The target is the Sigma 54 modulation protein / S30EA ribosomal protein from Archaea.

Target sequence: MNVELVKFPEFDEVDEKLFESALSHFFKKVGEDAKLHLDLKQYKKGGLRIQHEVHGTLSIRGKKFFASNEDWILINTLQSVLDKLAKEVKKADSKKD

Starting nanobody: QVQLVESGGGLVQPGGSLRLSCAASRSISGFLEMGWYRQAPGKERESVASHIRGESPTYADSVKGRFTISRDNAKNTVYLQMNSLKPEDTAVYYCTTFQLKEGPNSWGQGTQVTVSS

The two are predicted to dock like this:
């Protein structure tokens, strides 16, 4: 797998394992040749709560795919971005002549 | 950041074998993934072999049955055994690691493999 994470904090042990599993499954779906770039931005909204905005870029077979999501739970935000990217790859693959 | 140094590349005839080594500057037992990529002239870098912690190795379709990834945790070294080499295997081979808490992949400098008659 080829992954770049930008502005990510240190994960707690539970989130680390969950995200590692999510990455493993993602690359099995899209292919190990893919390059994944994830950029995180965190906002304080509603007092003490932190909103997570993740932007994902996937490069594979000369094509680029983009997805983003915002959520109050970092691991859910990450999983949603990965799922959106995998759907875009699948959609592009089924458009073959 | 972990430092990775590849070695074992060279010139070999079609049908020959090479064993690549990737020495890491620290323990490899904690890494999520260790893998091998290659880049031929004028082509994009492509995955060749991947070993994710707790899982069986995976391989590119073009090298399945010919290449084997393995590791020696005592030596902090990852290997790529390349058998039945073909001219299309000619490339610079890169070792890589990924662990979540360090962010981007770490990459070696690469080792040249040339398969030619």
């Amino acid at each position: 797998m080829n992954v770049e994470l930008v502005k990510f904090p240190e994960f707690d042990e539970v989130d680390e394992k969950l995200f590692e599993s999510a990455l493993s499954h993602f690359f099995k779906k899209v292919g190990e040749d893919a390059k994944l770039h994830l950029d995180l931005k965190q906002y304080k909204k509603g007092g003490l709560r932190i909103q997570h905005e993740v932007h994902g870029t996937l490069s594979i077979r000369g094509k680029k795919f983009f997805a983003s999501n915002e959520d109050w739970i970092l691991i859910n935000t990450l999983q949603s971005v990965l799922d959106k990217l995998a759907k875009e790859v699948k959609k592009a693959d089924s458009k073959k002549d | 950041q972990v430092q990775l140094v590849e070695s074992g590349g060279g010139l070999v005839q079609p049908g020959g074998s090479l064993r690549l080594s990737c020495a890491a500057s620290r323990s490899i037992s904690g890494f999520l993934e260790m893998g091998w990529y290659r880049q031929a002239p004028g082509k994009e870098r492509e995955s060749v072999a991947s070993h994710i912690r707790g899982e069986s190795p995976t391989y590119a379709d073009s090298v399945k049955g010919r290449f084997t990834i393995s590791r020696d945790n005592a030596k902090n070294t990852v290997y790529l055994q390349m058998n039945s080499l073909k001219p299309e295997d000619t490339a610079v081979y890169y070792c890589t690691t990924f662990q979540l808490k360090e962010g981007p992949n770490s990459w070696g400098q690469g080792t040249q493999v040339t398969v030619s008659s």

Whether a replacement helps or hurts binding is judged here from predicted structures of the complex and the scores of their interfaces, not from any measurement.

## Candidate 1: Ser50Asn + Asn105Tyr

Counting straight along the nanobody chain, Ser50 lies in CDR2 and Asn105 near the end of CDR3. The first replacement lengthens a small polar side chain into an amide; the second trades an amide for a large aromatic ring with a hydroxyl. In the template, neither old residue has a contact that can be trusted, because the model does not place the nanobody on the target dependably.

The pair is inferior by the score, and the template stays as it is. Asn50 and Tyr105 have no reliable placement either, so the contacts do not explain the result, nor can the two replacements be told apart.

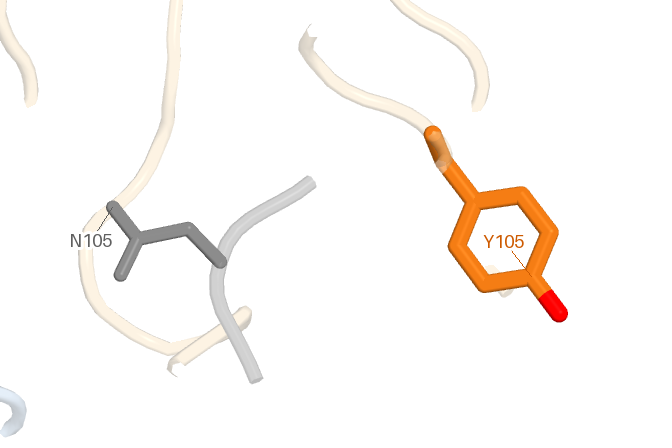
Close-up of Asn105Tyr, with the old side chain in gray and the new one in orange; target residues would be blue, but none is close enough to be drawn. These views use one predicted model apiece and draw its polar contacts as dashes; the text follows the consensus of the predictions, so the two can differ.

## Candidate 2: Leu100Phe

Leu100 sits in the middle of CDR3. Phenylalanine keeps the position hydrophobic but swaps a compact, branched side chain for a wider, flat ring. What Leu100 touches in the template is unknown, since its placement against the target is uncertain.

This replacement is computed to be unfavorable, and the template keeps Leu100. The new ring gains no dependable contact. Extra size may be awkward here, but that is a guess from the side chains alone.

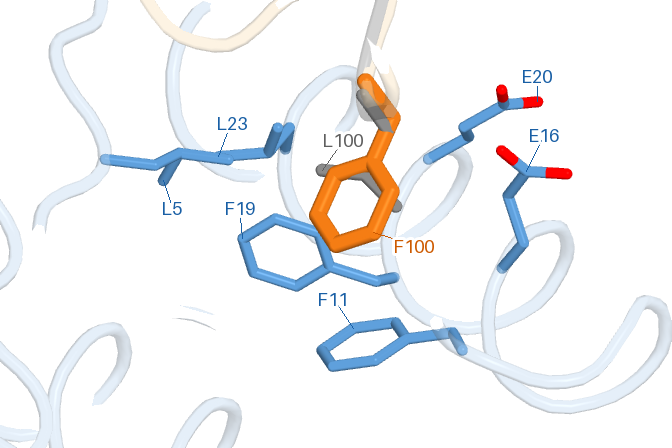
Close-up of Leu100Phe, with the target's Leu5, Phe11, Glu16, Phe19, Glu20 and Leu23 drawn.

## Candidate 3: Gly103Pro + Asn105Leu

Both positions are in the later part of CDR3. Gly103 has no side chain and a very flexible backbone, whereas proline is rigid and lacks the backbone NH that other residues can offer to a hydrogen bond. Asn105Leu exchanges a polar amide for a purely hydrophobic group of similar size. Neither old residue has a trustworthy contact in the template.

By the score, the candidate is inferior to the template, which goes forward unchanged. Pro103 and Leu105 are not placed reliably. A stiffer loop or a lost amide could each be to blame, and the pair does not say which.

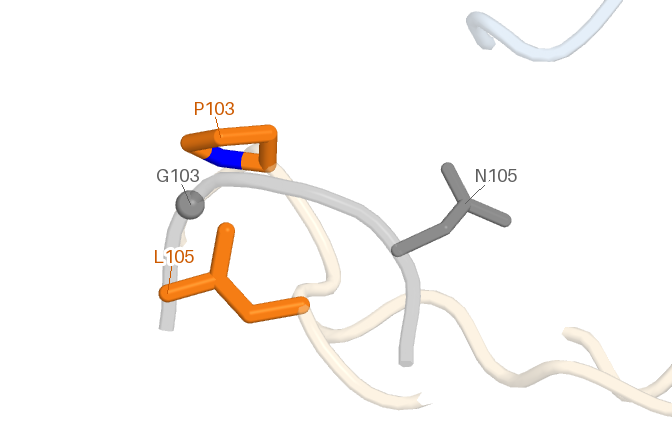
Close-up of Gly103Pro and Asn105Leu, with the old nanobody laid onto the new pose; no target residue is close enough to be drawn.

## Candidate 4: Leu100Ile + Gly103Glu

Leu100Ile is a subtle change: the same atoms, with the branch moved closer to the backbone. Gly103Glu is a drastic one, putting a long, negatively charged side chain where there was none. The template still offers no dependable contacts for either CDR3 residue.

Together they are computed to be unfavorable, and neither is kept. No reliable contact appears for Ile100 or Glu103. The added charge is the larger chemical disturbance, but nothing here isolates its effect from that of isoleucine.

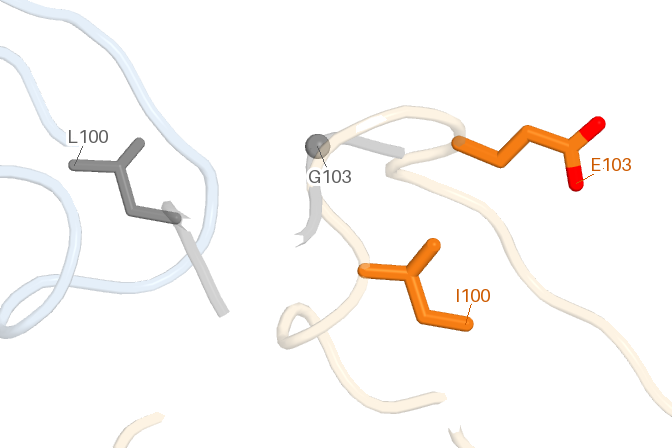
Close-up of Leu100Ile and Gly103Glu, with the old nanobody laid onto the new pose; no target residue is close enough to be drawn.

## Candidate 5: Leu32Ile + Phe98Glu

Leu32 is in CDR1 and Phe98 at the start of CDR3. The first replacement again only shifts a branch, while the second turns a large aromatic ring into an acid. As before, the template does not show with any confidence what the old residues touch.

The result is inferior by the score, so Leu32 and Phe98 both remain. The new residues have no dependable placement. Losing a hydrophobic ring for a charge is the more likely harm, though the pair leaves this unproven.

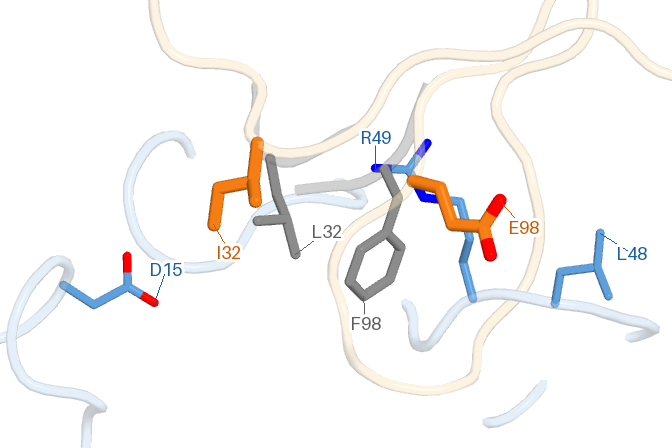
Close-up of Leu32Ile and Phe98Glu, with the old nanobody laid onto the new pose and the target's Asp15, Leu48 and Arg49 drawn.

## Candidate 6: Arg53Lys

Arg53 is in CDR2. Lysine preserves the positive charge but replaces arginine's broad, flat head group, which can form several hydrogen bonds at once, with a single amine. The contacts of Arg53 in the template are not known with confidence.

Conservative as it looks, the replacement is computed to be unfavorable, and the template retains arginine. Lys53 has no reliable contact to compare. Since the charge is unchanged, the difference may lie in the shape and hydrogen-bonding reach of the head group.

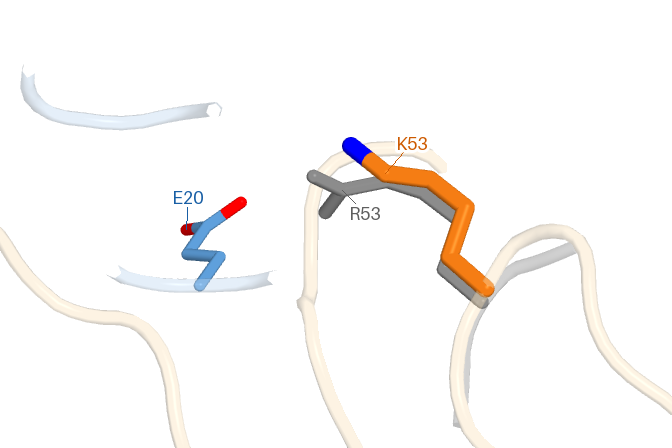
Close-up of Arg53Lys, with the target's Glu20 drawn.

## Candidate 7: Glu55Leu + Leu100Met

Glu55, in CDR2, loses its negative charge and becomes hydrophobic. Leu100, in CDR3, becomes methionine, which is also hydrophobic but longer and more flexible. Neither old residue has a contact in the template that can be relied on.

The template is superior by the score and is carried on as it was. Leu55 and Met100 are no better placed than the residues they replace, so the contacts give no reason for the loss, and it cannot be assigned to one replacement or the other.

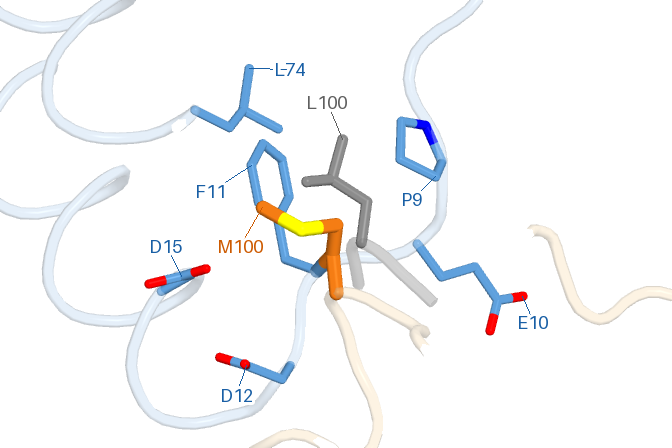
Close-up of Leu100Met, with the old nanobody laid onto the new pose and the target's Pro9, Glu10, Phe11, Asp12, Asp15 and Leu74 drawn.

## Candidate 8: Ser50Tyr + Phe98Leu

In CDR2, small Ser50 becomes a bulky tyrosine. In CDR3, Phe98 gives up its aromatic ring for a smaller aliphatic side chain. The contacts of both old residues remain uncertain in the template.

This pair, too, is computed to be unfavorable, and the template does not change. Tyr50 and Leu98 lack a dependable placement. One residue grew and the other shrank, so either size change could matter, and the contacts do not settle it.

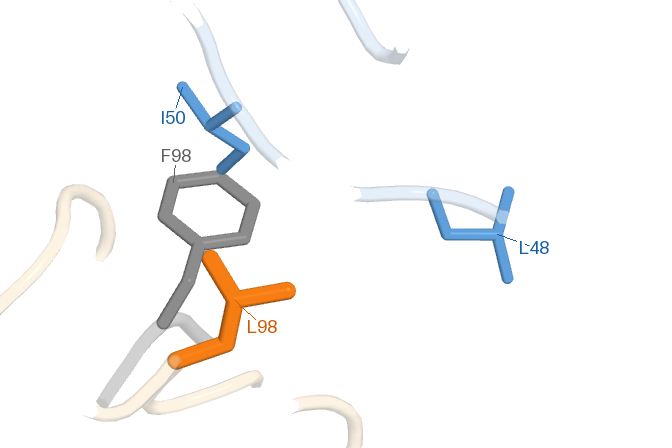
Close-up of Phe98Leu, with the old nanobody laid onto the new pose and the target's Leu48 and Ile50 drawn.

## Candidate 9: Glu33His

Glu33 is in CDR1, next to Leu32. The replacement removes an acid and brings in an aromatic ring that can also form hydrogen bonds. The old glutamate has no trustworthy contact in the template.

This candidate is far superior by the score and becomes the new template, now carrying His33. The nanobody is placed with confidence: the side chain of His33 hydrogen-bonds to the backbone of the target's Met1, in the loop at the chain's start, and rests against that residue. The likely benefit is a side chain that offers both a flat surface and a polar partner there.

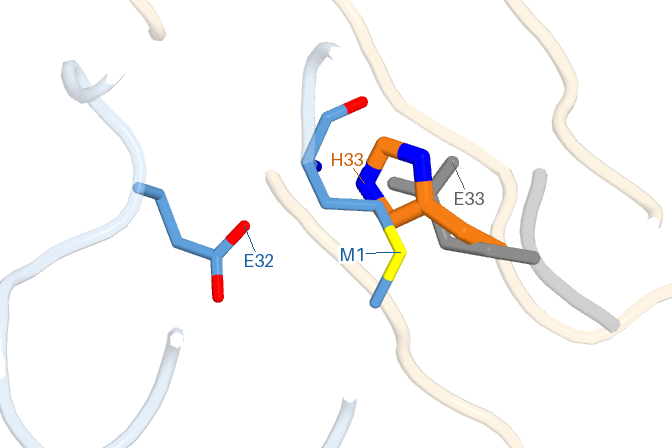
Close-up of Glu33His, with the target's Met1 and Glu32 drawn.

## Candidate 10: Leu32Val + Leu100Gly

In the His33 template, Leu32 contacts the target's Met1 and Glu20, the latter on a helix. Leu100 reaches further, touching Phe11 in a loop and Glu16, Phe19 and Glu20 on the helix. Valine trims the first side chain slightly; glycine removes the second altogether.

The pair is computed to be strongly unfavorable, and the template keeps both leucines. The dependable placement is gone, and the contacts with it. Less hydrophobic surface is a plausible cause. Glycine removes more of it, but the two effects are not separated.

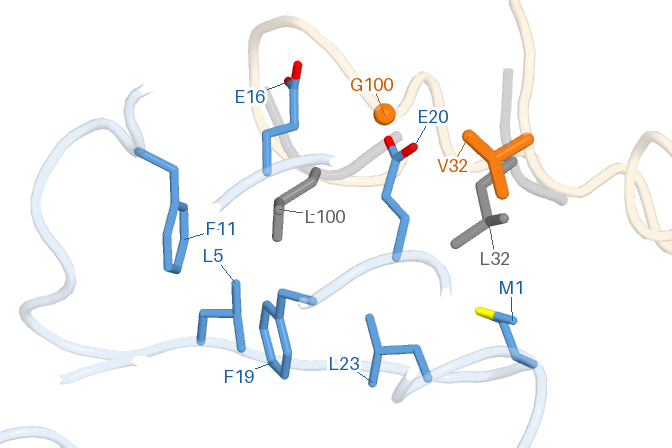
Close-up of Leu32Val and Leu100Gly, laid onto the earlier design's pose, with the target's Met1, Leu5, Phe11, Glu16, Phe19, Glu20 and Leu23 drawn.

## Candidate 11: Phe98Val

Phe98 in the template lies against the target's Met1, Val3 on the neighboring strand and Leu23 on the helix, a largely hydrophobic setting. Valine is hydrophobic as well, but much smaller and not aromatic.

Far inferior by the score, valine is not kept. Val98 has no reliable contacts, since the model no longer settles on a placement. As this is a single replacement, the loss belongs to position 98, probably because valine is too small to cover what the ring covers.

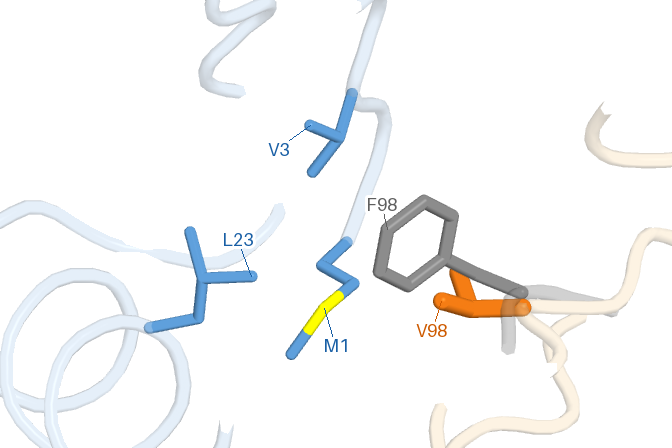
Close-up of Phe98Val, laid onto the earlier design's pose, with the target's Met1, Val3 and Leu23 drawn.

## Candidate 12: Lys101Gly

Lys101 follows Leu100 in CDR3 and makes only a glancing contact with the target's Glu16, whose charge is opposite to its own. Glycine removes the side chain, and the charge with it, and makes the backbone more flexible.

Despite the modest contact at stake, the replacement is computed to be strongly unfavorable, and Lys101 stays. Gly101 leaves the nanobody without a dependable placement. So slight a contact hardly accounts for so large a loss; a looser loop may contribute.

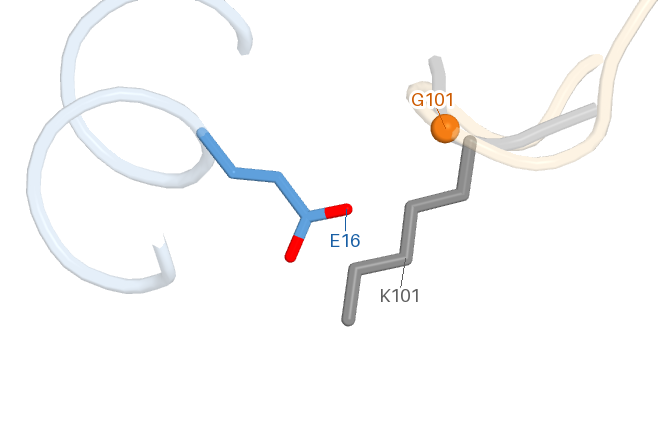
Close-up of Lys101Gly, laid onto the earlier design's pose, with the target's Glu16 drawn.

## Candidate 13: Leu32Glu + Ile52Val

Leu32 touches the target's Met1 and Glu20, as before. Ile52, in CDR2, touches Met1 and Ser24 on the helix. Glutamate puts a negative charge in place of a hydrophobic group, while valine shortens isoleucine by one carbon.

By the score, the template is far superior, and it goes forward with Leu32 and Ile52. Neither new residue keeps a reliable contact. A likely problem is Glu32 of the binder facing Glu20 of the target, since like charges repel, but the part played by Val52 is unknown.

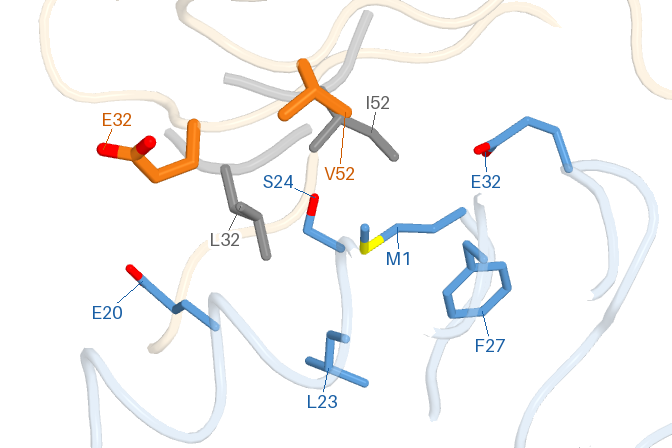
Close-up of Leu32Glu and Ile52Val, laid onto the earlier design's pose, with the target's Met1, Glu20, Leu23, Ser24, Phe27 and Glu32 drawn.

## Candidate 14: Phe98Gly

The ring of Phe98 still rests against the target's Met1, Val3 and Leu23. Glycine goes further than valine did, leaving no side chain at all.

The replacement is computed to be strongly unfavorable, and phenylalanine stays in the template. Gly98 has no dependable contact, and the placement as a whole is lost. The simplest reading is that the hydrophobic contact made by the ring is missing.

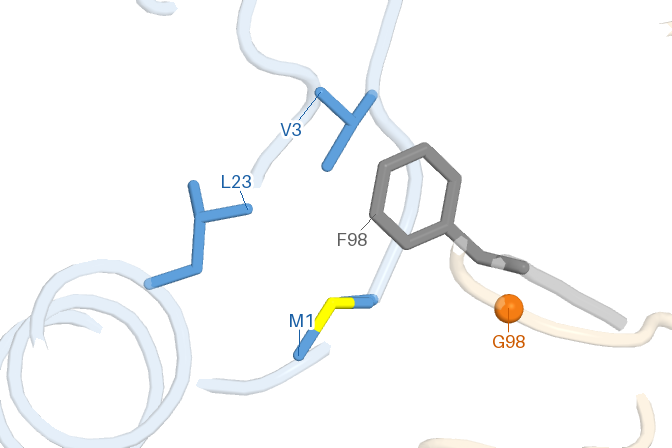
Close-up of Phe98Gly, laid onto the earlier design's pose, with the target's Met1, Val3 and Leu23 drawn.

## Candidate 15: Leu100Val + Pro104Gln

Leu100 contacts the target's Phe11, Glu16, Phe19 and Glu20, and Pro104 grazes Val3. Valine is a little smaller than leucine and still hydrophobic. Glutamine swaps a rigid ring for a flexible, polar side chain.

The pair is far superior by the score, and both replacements enter the template. Val100 keeps Phe11, Glu16 and Phe19 but gives up Glu20; Gln104 lightly touches Val3 and Glu4. Elsewhere, Gly103 gains a backbone-to-backbone hydrogen bond with the target's Leu5, and Ile52 and Thr58 now meet Glu32, while Tyr37 and Ser47 lose their contacts with Glu32. Removing proline may let the loop adjust, but the gain cannot be credited to either replacement alone.

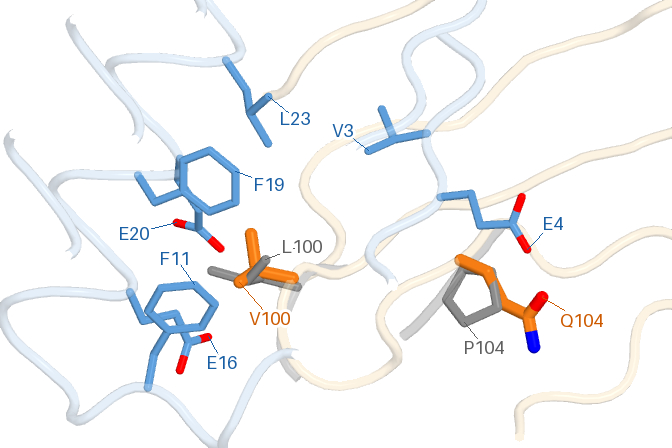
Close-up of Leu100Val and Pro104Gln, with the target's Val3, Glu4, Phe11, Glu16, Phe19, Glu20 and Leu23 drawn.

## Candidate 16: Thr58Lys

Thr58, in CDR2, hydrogen-bonds to the target's Glu32 and rests against it. Lysine is much longer and carries a positive charge, which on paper suits an acidic neighbor.

By the score it is neither superior nor inferior in any meaningful way, and the template keeps threonine. Lys58 still lies against Glu32 but loses the hydrogen bond, while Val100 picks up a contact with Glu20. The attraction expected between opposite charges may simply offset the lost bond.

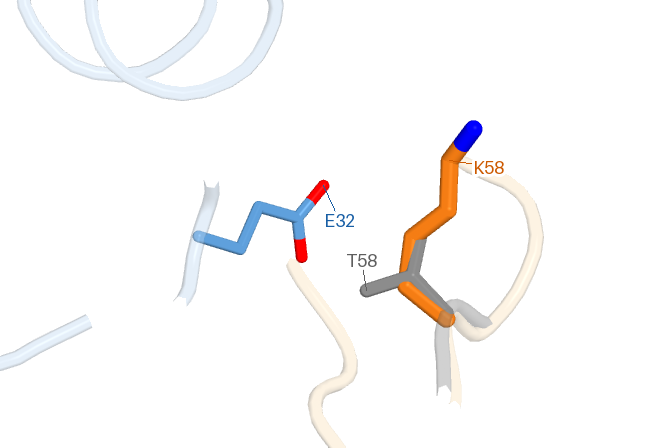
Close-up of Thr58Lys, with the target's Glu32 drawn.

## Candidate 17: Met34Leu + Lys101Ser

Met34, in CDR1, has no lasting contact with the target, and leucine is a similar hydrophobic residue. Lys101 now lies against the target's Glu16; serine is short and uncharged.

The pair is computed to be about as favorable as the template, which is left unchanged. Ser101 loses Glu16, and Leu34 touches nothing steadily. Around them, Tyr37 and Ser47 regain Glu32 and Gln104 meets Glu4 more fully, while Ser47 leaves Asp33 and both Ile52 and Thr58 leave Glu32. These shifts may roughly cancel.

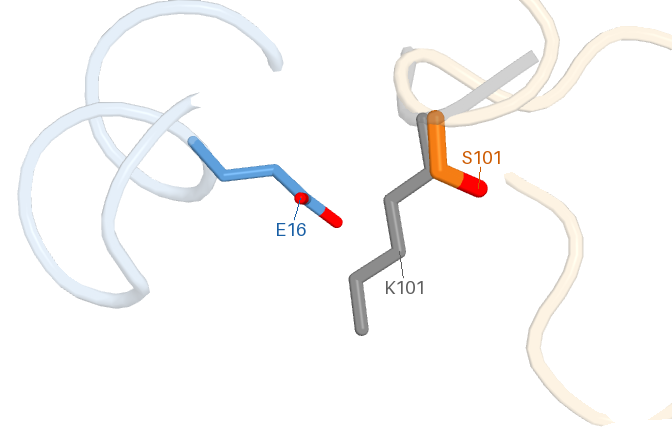
Close-up of Lys101Ser, with the target's Glu16 drawn.

## The best design

The best design overall is the template from Candidate 15, which combines Glu33His, Leu100Val and Pro104Gln. It is far superior to the starting nanobody by the score, and its predicted placement is confident.

Final sequence: QVQLVESGGGLVQPGGSLRLSCAASRSISGFLHMGWYRQAPGKERESVASHIRGESPTYADSVKGRFTISRDNAKNTVYLQMNSLKPEDTAVYYCTTFQVKEGQNSWGQGTQVTVSS

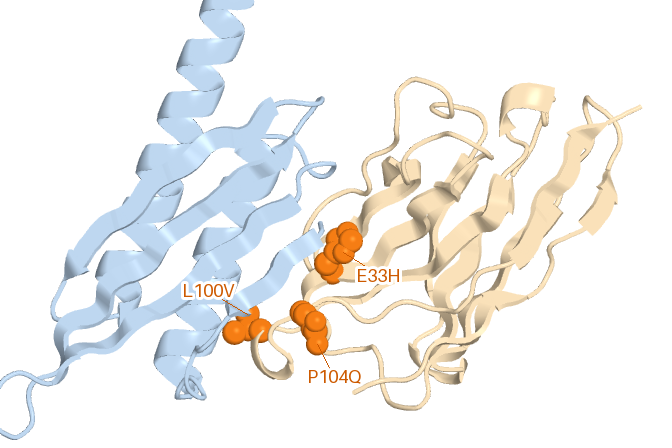
The whole final complex, with the target in pale blue, the binder in pale orange and the side chains that differ from the start shown as orange spheres.

## What this target wants from a binder

The predictions favor a binder that covers two kinds of surface at once: a hydrophobic strip formed by the target's Met1, Val3, Phe11, Phe19 and Leu23, and the acidic residues around it, chiefly Glu16, Glu20 and Glu32.

For the strip, position 98 needs a large aromatic ring. Valine and glycine each fail there on their own, and leucine and glutamate do no better in pairs. Position 100 calls for a mid-sized aliphatic side chain. Valine is in the best design, though it arrived with Gln104; phenylalanine alone is worse, and isoleucine, methionine and glycine were tried only in losing pairs. Leu32 and Ile52 also belong to this hydrophobic contact, and every pair that altered them lost.

For the acidic residues, Arg53 forms a predicted salt bridge with Glu20, and even lysine is worse in its place. Ser50 and Thr58 both hydrogen-bond to Glu32, but lysine at 58 does about as well. Lys101 suits Glu16, yet serine is tolerated there alongside Leu34; glycine, tested before Val100 and Gln104 were present, is not. Glu55 is the exception among these charges, pairing with the target's Lys28.

The edge of the target near its first residues wants polar partners. His33 hydrogen-bonds to the backbone of Met1, and so does Tyr37. Asn105 bonds to the backbone of Met1 and Val3 through its side chain, and to Val3 through its own backbone as well. Gly103 pairs with Leu5 backbone to backbone. Changes at 103 and 105 all lost, but always in pairs and before a confident placement existed, so the case for keeping these two residues is suggestive rather than settled.

What to avoid, then, is shrinking the aromatic residue at 98, placing an acid where the binder meets Glu20, or loosening the middle of CDR3 with glycine.